Side-chain substitutions in a minibinder against inosine/xanthosine triphosphatase

The target was inosine/xanthosine triphosphatase from Eubacteriales.

Target sequence: MSEVCIEIATKNPSKVKAITEVFKIYFKNVSSKGTEVISGVPDQPINEDVFKGAKNRIEFLKKNLEEHNYDYLVSCEGGLINMYGGWYNVQIVTIENKQGEQTTGISQAYPISEEKIPQIVEKGLAKVLDTAFDGKGGMRVLTQNQRTREDFIKESTLMALSGLLNNKTW

Starting binder: QTQQEYSRFYFAVQDELVAYLKENGASEEAIKEFYRRMQILLIEAYKEHKENGGVDEEELRRRAREIAEDVLR

This is the structural model for those sequences.
């Protein structure tokens, strides 16, 4: 019964917790550590930059961790998707194992009004939502308490991990 | 011209110009300003494609280069 060690490319406690909880679905004993990283993309990435940011965070960990005693590297990148004339926010999670195999999971997407996009890219989604909903957690309000940002991160992590653990058959 | 085609074009231009900026000693603040202005250009490009079914790639490259030169000054 060996412990599974994961290194997570963020120090955000809620992201670390959400990701770790999903790993505990698959592994009995999990330890996790968050590390502050540089994404090398804009703070509010769009389309390809979202996936690039997630990948860059993994590479940052590989280059900058003193010890390589982890079983998995995990990154999480929130960003905007423009598709078929519509705008959406997603959370993506990229996971790499010790063999260098990578899989990316994508959360469900929620729609964003086109009029809000310039503000979001300038100020960040969290700040725009905080202002619009007086700090009450925008995703929670928008979904009638059915979803939080942590839920989106959990879904993305679940998709990435399920894909990575089954990649030889899929 | 599909959204994916001009999106790939945009990100290739962005990558090229970020490399150019780094090679010419751009500060981290200059690179952040470049990204900010490029994202405005991208938002405009997505709107143009939605309204007109296409984007002028030569004009997009020209404006992107202009932004890169501006942030180096």
């Amino acid at each position: 019964m060996s412990e599974v060690c994961i290194e997570i490319a963020t120090k955000n406690p809620s992201k670390v917790k959400a990701i770790t909880e999903v790993f505990k679905i698959y592994f009995k004993n999990v330890s996790s550590k968050g590390t502050e990283v540089i994404s090398g993309v804009p703070d509010q990435p769009i389309n390809e930059d979202v996936f690039k940011g997630a990948k860059n965070r993994i590479e940052f960990l590989k280059k900058n961790l003193e010890e390589h005693n982890y079983d998995y590297l995990v990154s999480c990148e929130g960003g905007l998707i423009n598709m078929y004339g519509g705008w959406y926010n997603v959370q993506i999670v990229t996971i790499e194992n010790k063999q260098g195999e990578q899989t990316t999971g994508i959360s469900q997407a929620y729609p964003i009004s086109e009029e809000k996009i310039p503000q979001i890219v300038e100020k960040g989604l969290a700040k725009v939502l905080d202002t619009a909903f007086d700090g009450k957690g925008g995703m929670r309000v928008l979904t009638q308490n059915q979803r939080t940002r942590e839920d989106f991160i959990k879904e993305s992590t679940l998709m990435a991990l399920s894909g990575l653990l089954n990649n030889k058959t899929w | 011209q599909t959204q994916q085609e001009y999106s790939r074009f945009y990100f290739a231009v962005q990558d090229e110009l970020v490399a150019y900026l780094k090679e010419n000693g751009a500060s981290e603040e200059a690179i952040k300003e470049f990204y900010r202005r490029m994202q405005i250009l991208l938002i405009e490009a997505y709107k143009e494609h939605k309204e007109n079914g296409g984007v002028d790639e030569e004009e997009l490259r020209r404006r992107a280069r202009e932004i890169a030169e501006d942030v180096l000054r």

All structures and binding outcomes here were computed, not measured in an assay.

Trial 1. The starting binder, the first baseline, received tryptophan in place of Arg8, valine in place of both Asp15 and Gln39, and aspartate in place of Lys50. On the target, Arg8 had grazed Glu48, Asp15 and Lys50 had formed salt bridges with Lys52 and Glu114, and Gln39 had hydrogen-bonded to the Gln44 backbone. Variant versus baseline in predicted binding: a large advantage to the baseline. No reliable pose emerged, possibly because several polar links vanished together.

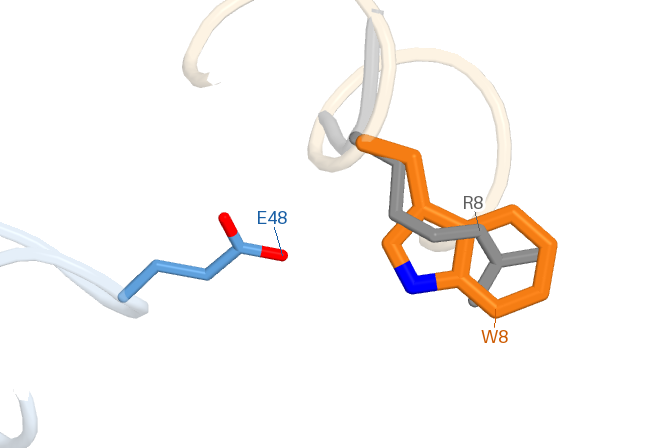
Tryptophan in place of Arg8, overlaid on the earlier pose near target Glu48, with the old side chain gray, the new orange and target residues blue. The close-ups each come from a single predicted structure, whose polar contacts are dashed; a bond that most other predictions lack is treated as absent in the text.

Trial 2. Aspartate went in place of Ser7, a first-helix residue that had brushed target Asn47. The variant was predicted to perform better and became the baseline. Asp7 hydrogen-bonded to Asn47, suggesting that its carboxylate reached a partner the shorter serine could scarcely use.

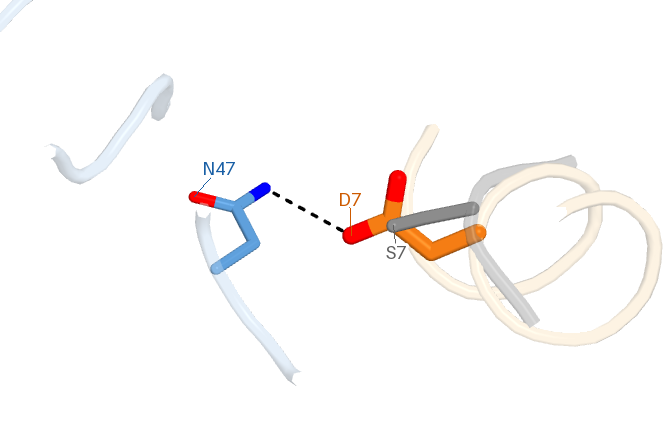
Aspartate in place of Ser7, near target Asn47.

Trial 3. The second helix received glutamate in place of Gln39, glycine in place of Leu42, valine in place of Tyr46 and arginine in place of Lys50. The old residues had touched target Pro42, Gln44, Ile46, Asn47, Asn82, Gly85, Trp87 and Glu114. The set was judged likely to be very detrimental to binding. The variant had no dependable pose. Smaller side chains at 42 and 46 may have removed needed packing, though no substitution was isolated.

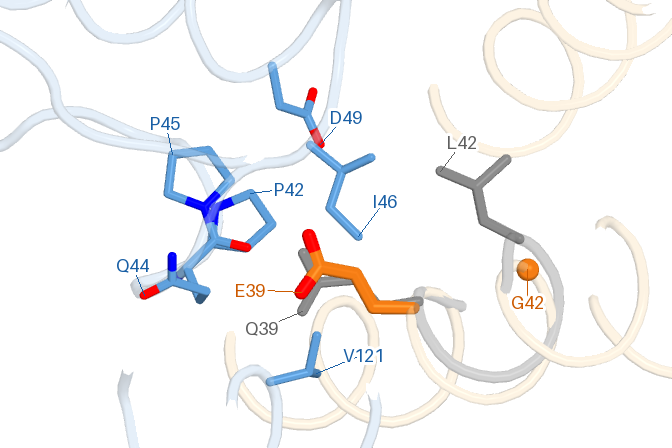
Glutamate in place of Gln39 and glycine in place of Leu42, near target Pro42, Gln44 and Ile46.

Trial 4. Aspartate went in place of Leu42, which had packed against target Ile46. In predicted binding, the baseline held a large advantage. Again no convincing pose formed, probably because a charged group suited this hydrophobic contact poorly.

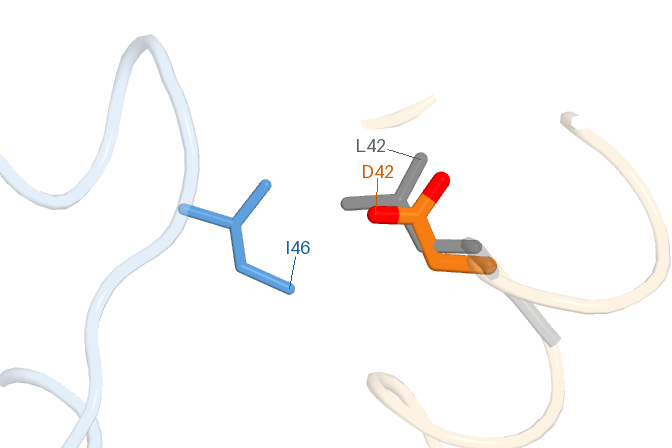
Aspartate in place of Leu42, overlaid on the earlier pose near target Ile46.

Trial 5. The second helix took tryptophan in place of Tyr35, which had rested on target Pro42, and arginine in place of Lys50, which had engaged target Gly85 and Glu114. Against the target, the variant performed better in the prediction, and both substitutions were carried forward. Trp35 covered the target loop at Gly40, Val41 and Pro42, while binder Ile40 gained contact with target Pro118. Arg50 kept the salt bridge but lost Gly85. The broader ring plausibly helped, although it was not tested alone.

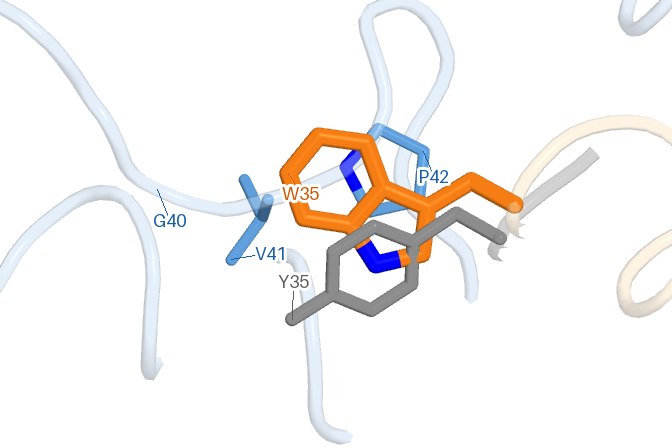
Tryptophan in place of Tyr35, near target Gly40, Val41 and Pro42.

Trial 6. Isoleucine went in place of Phe11, which had lain across target Asn47, Glu48 and Asp49, and glutamate in place of Arg36, which had skimmed target Val121 and Glu122. The pair was predicted to be strongly detrimental to binding. Ile11 packed only on Glu48, and Glu36 stayed peripheral. Lost ring coverage, an acid near Glu122, or both could have been responsible.

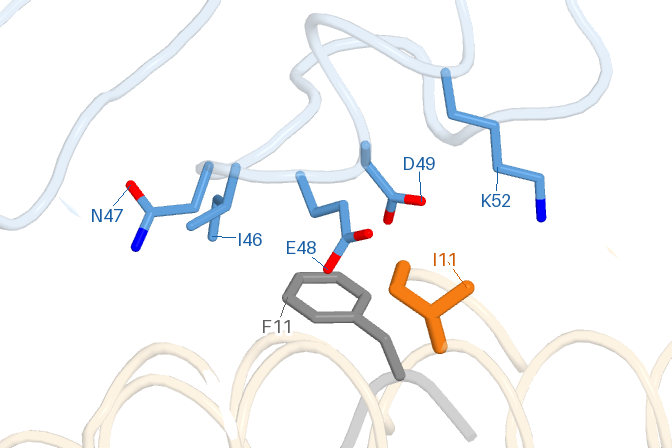
Isoleucine in place of Phe11, near target Asn47, Glu48 and Asp49.

Trial 7. Tyrosine went in place of Asp15, which had paired with target Lys52 while sitting near the like-charged Glu48. Histidine went in place of Gln39, which had bonded to the target's Gln44 backbone and packed on Pro42, Ile46 and Val121. Variant versus baseline in modelled binding: advantage to the baseline. Tyr15 hydrogen-bonded to Glu48 and Asp49, and His39 kept the packing, but these apparently did not offset losing the salt bridge, the backbone bond and binder Ile40's contact with Pro118.

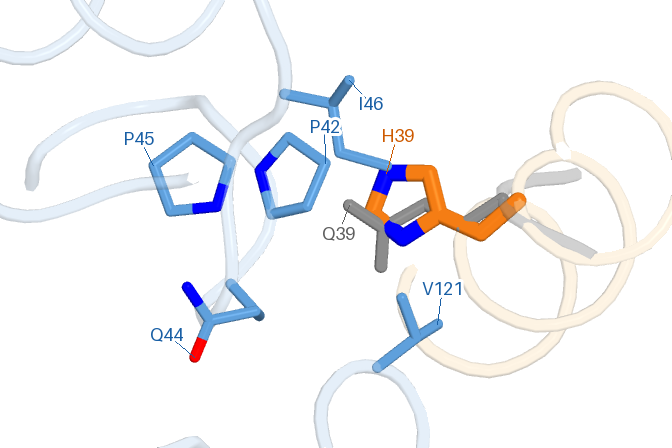
Histidine in place of Gln39, near target Pro42, Gln44, Ile46 and Val121.

Trial 8. Aspartate went in place of Gln14, which had hydrogen-bonded from the first helix to target Asp49. The variant was predicted to perform far worse than the baseline. Asp14 made no lasting contact, and binder Phe11 shifted from Glu48 and Asp49 toward Ile46, Asn82 and Trp87. Trading a hydrogen-bond donor for an acid facing another acid probably unsettled this region.

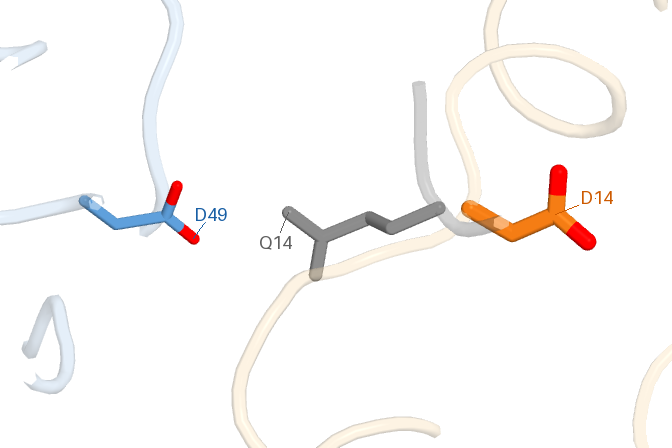
Aspartate in place of Gln14, near target Asp49.

Trial 9. Leucine went in place of Ile40, a second-helix residue packed against target Pro118. The substitution was judged likely neutral for binding and was not kept. Leu40 made the same contact, as might be expected of an equally large hydrophobic side chain.

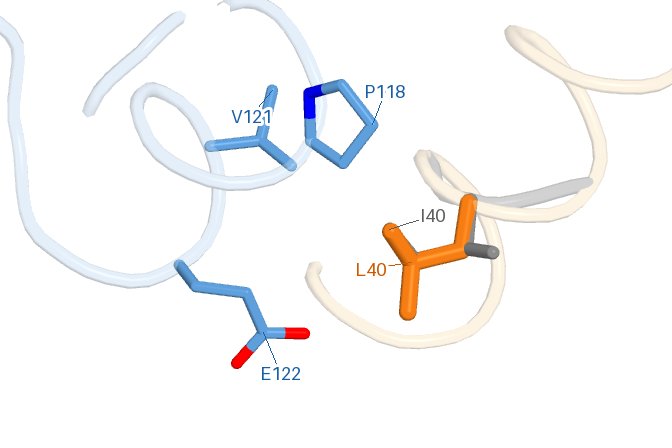
Leucine in place of Ile40, near target Pro118, Val121 and Glu122.

Trial 10. Tyrosine went in place of Ile43, which had nestled against target Trp87, Ile117, Pro118 and Val121. Tyrosine versus the baseline in predicted binding: a tie, so the baseline stood. Tyr43 reached Glu114 but gave up Val121, which binder Ile40 picked up. The gains and losses seemed to cancel.

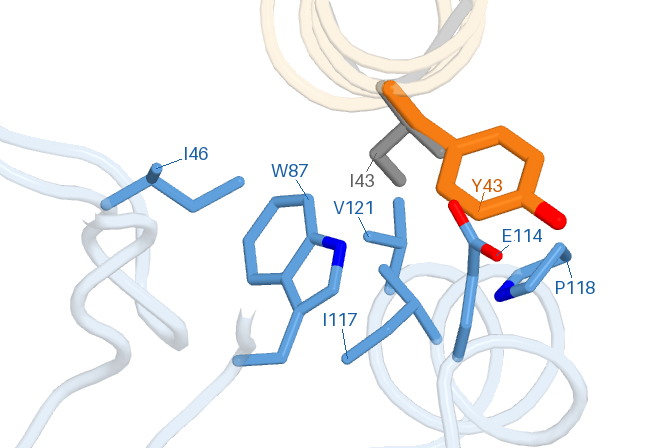
Tyrosine in place of Ile43, near target Trp87, Glu114, Ile117, Pro118 and Val121.

Trial 11. Leucine in place of Ile40 and tyrosine in place of Ile43, both facing the target helix around Pro118, were combined with leucine in place of Tyr6 and asparagine in place of loop residue Gly54. Neither Tyr6 nor Gly54 had touched the target steadily. The variant performed better in the prediction and became the baseline with all four substitutions. Leu40 packed on Pro118 and Val121, and Tyr43 now also hydrogen-bonded to the Glu114 backbone. These individually neutral substitutions may have cooperated, but Leu6 and Asn54, though still without steady contacts, could have contributed indirectly.

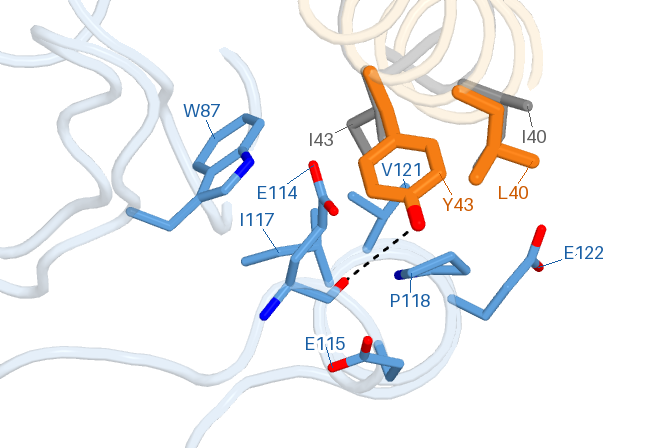
Tyrosine in place of Ile43 and leucine in place of Ile40, near target Trp87, Glu114, Pro118 and Val121.

Trial 12. Leucine went in place of both Gln3, which had hydrogen-bonded to target Asn82, and Gln39, which had bonded to the target's Gln44 backbone. The pair was predicted to be highly detrimental to binding. Leu3 only grazed Asn82, while Leu39 preserved the packing at its site. Neither could form side-chain hydrogen bonds, which probably explained the loss.

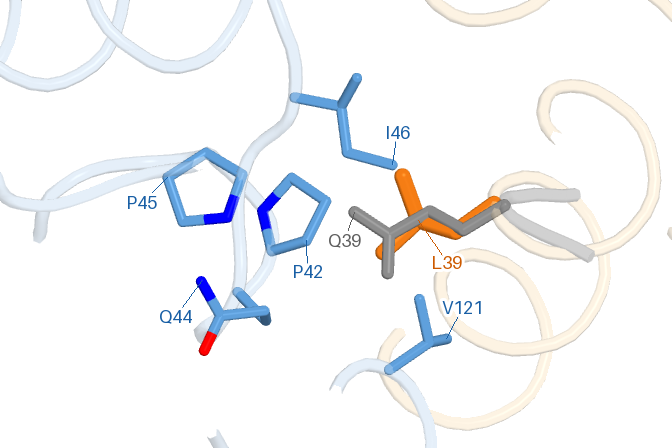
Leucine in place of Gln39, near target Pro42, Gln44, Ile46 and Val121.

Trial 13. Threonine went in place of Asp7, the hydrogen-bond partner of target Asn47. In computed binding, the advantage lay heavily with the baseline. Thr7 hardly reached Asn47, and binder Leu42 lost target Ile46. As with serine, a short hydroxyl side chain seemed a poor stand-in for the carboxylate.

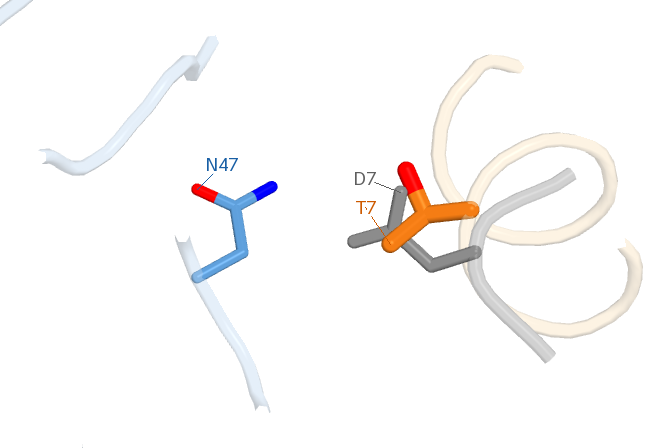
Threonine in place of Asp7, near target Asn47.

Trial 14. Aspartate went in place of Lys47, which had packed against target Glu114, and alanine in place of Arg50, its salt-bridge partner. The variant was predicted to perform worse than the baseline. Ala50 lost contact and Asp47 set a negative charge beside Glu114, so attraction had probably turned into repulsion.

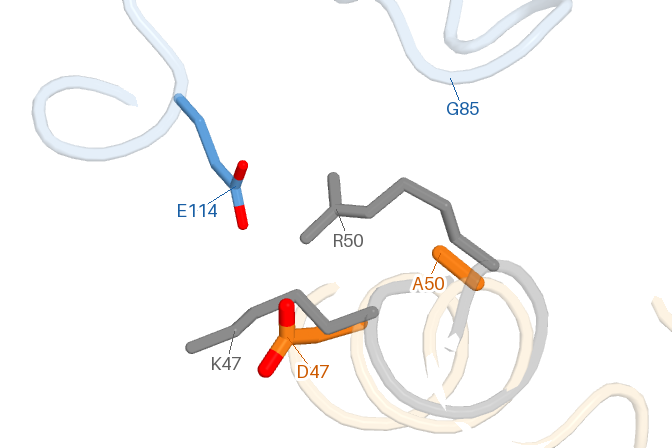
Aspartate in place of Lys47 and alanine in place of Arg50, near target Gly85 and Glu114.

Trial 15. Methionine went in place of Phe11, the ring spanning target Asn47, Glu48 and Asp49. The substitution was judged likely detrimental to binding. Met11 missed Asn47, and binder Leu42 lost target Ile46. Like isoleucine, methionine apparently covered this stretch less well than a flat ring.

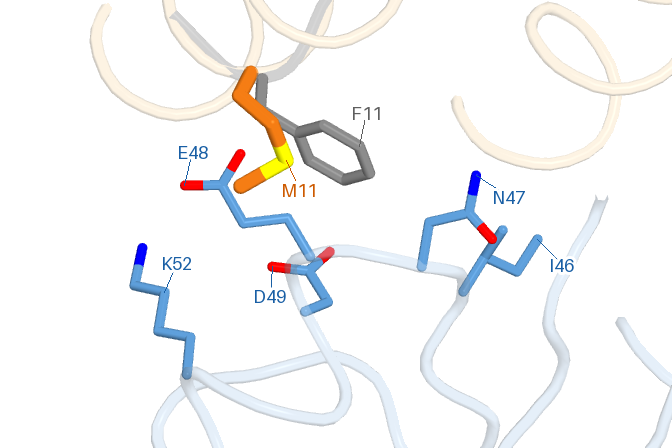
Methionine in place of Phe11, near target Asn47, Glu48 and Asp49.

Trial 16. Glutamine went in place of Tyr46, which had hydrogen-bonded to target Asn47 and packed on Asn82 and Trp87. Glutamine versus the baseline in predicted binding: advantage to the baseline. Gln46 merely brushed Asn82, and binder Lys47 lost Glu114. Tyrosine probably fitted because it offered both an aromatic face and a far-reaching hydroxyl.

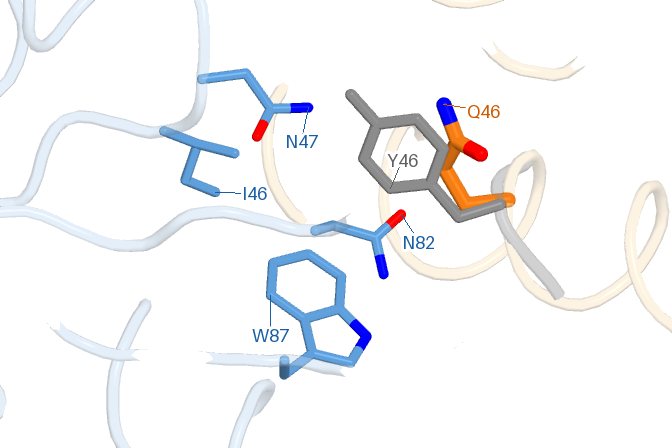
Glutamine in place of Tyr46, near target Asn47, Asn82 and Trp87.

The best design came from trial 11. It carried Leu6, Asp7, Trp35, Leu40, Tyr43, Arg50 and Asn54, and was predicted to bind far better than the starting binder, with a confidently modelled interface.

Final binder: QTQQELDRFYFAVQDELVAYLKENGASEEAIKEFWRRMQLLLYEAYKEHRENGNVDEEELRRRAREIAEDVLR

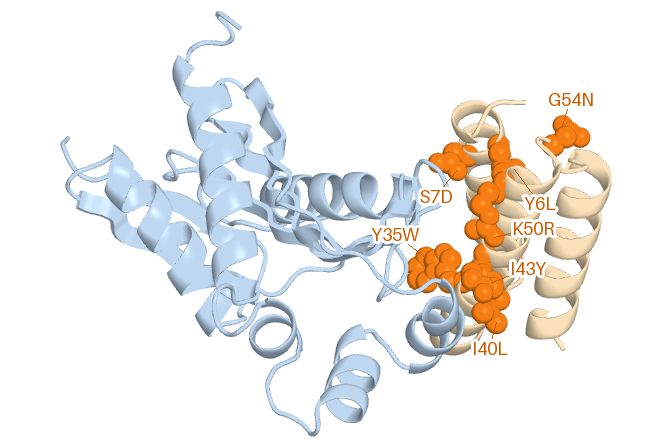
The final complex, with the target pale blue, the binder pale orange and side chains that differ from the start as orange spheres.

On the binder's first helix, the predictions favored aspartate at 7 for target Asn47, an aromatic ring at 11 and glutamine at 14 for target Asp49. On the second, they favored hydrophobic Leu42 against target Ile46 and Tyr46 against target Asn47, Asn82 and Trp87.

Evidence from combined substitutions was less specific. It supported glutamines at 3 and 39 for hydrogen bonds to target Asn82 and Gln44, Asp15 for target Lys52, Trp35 over the target's Pro42 loop, Leu40 and Tyr43 around target Pro118, and positive side chains at 47 and 50 beside target Glu114. The predictions disfavored new acids facing target Ile46, Asp49 or Glu114, loss of the rings at 11 and 46, and trading hydrogen bonds for packing alone.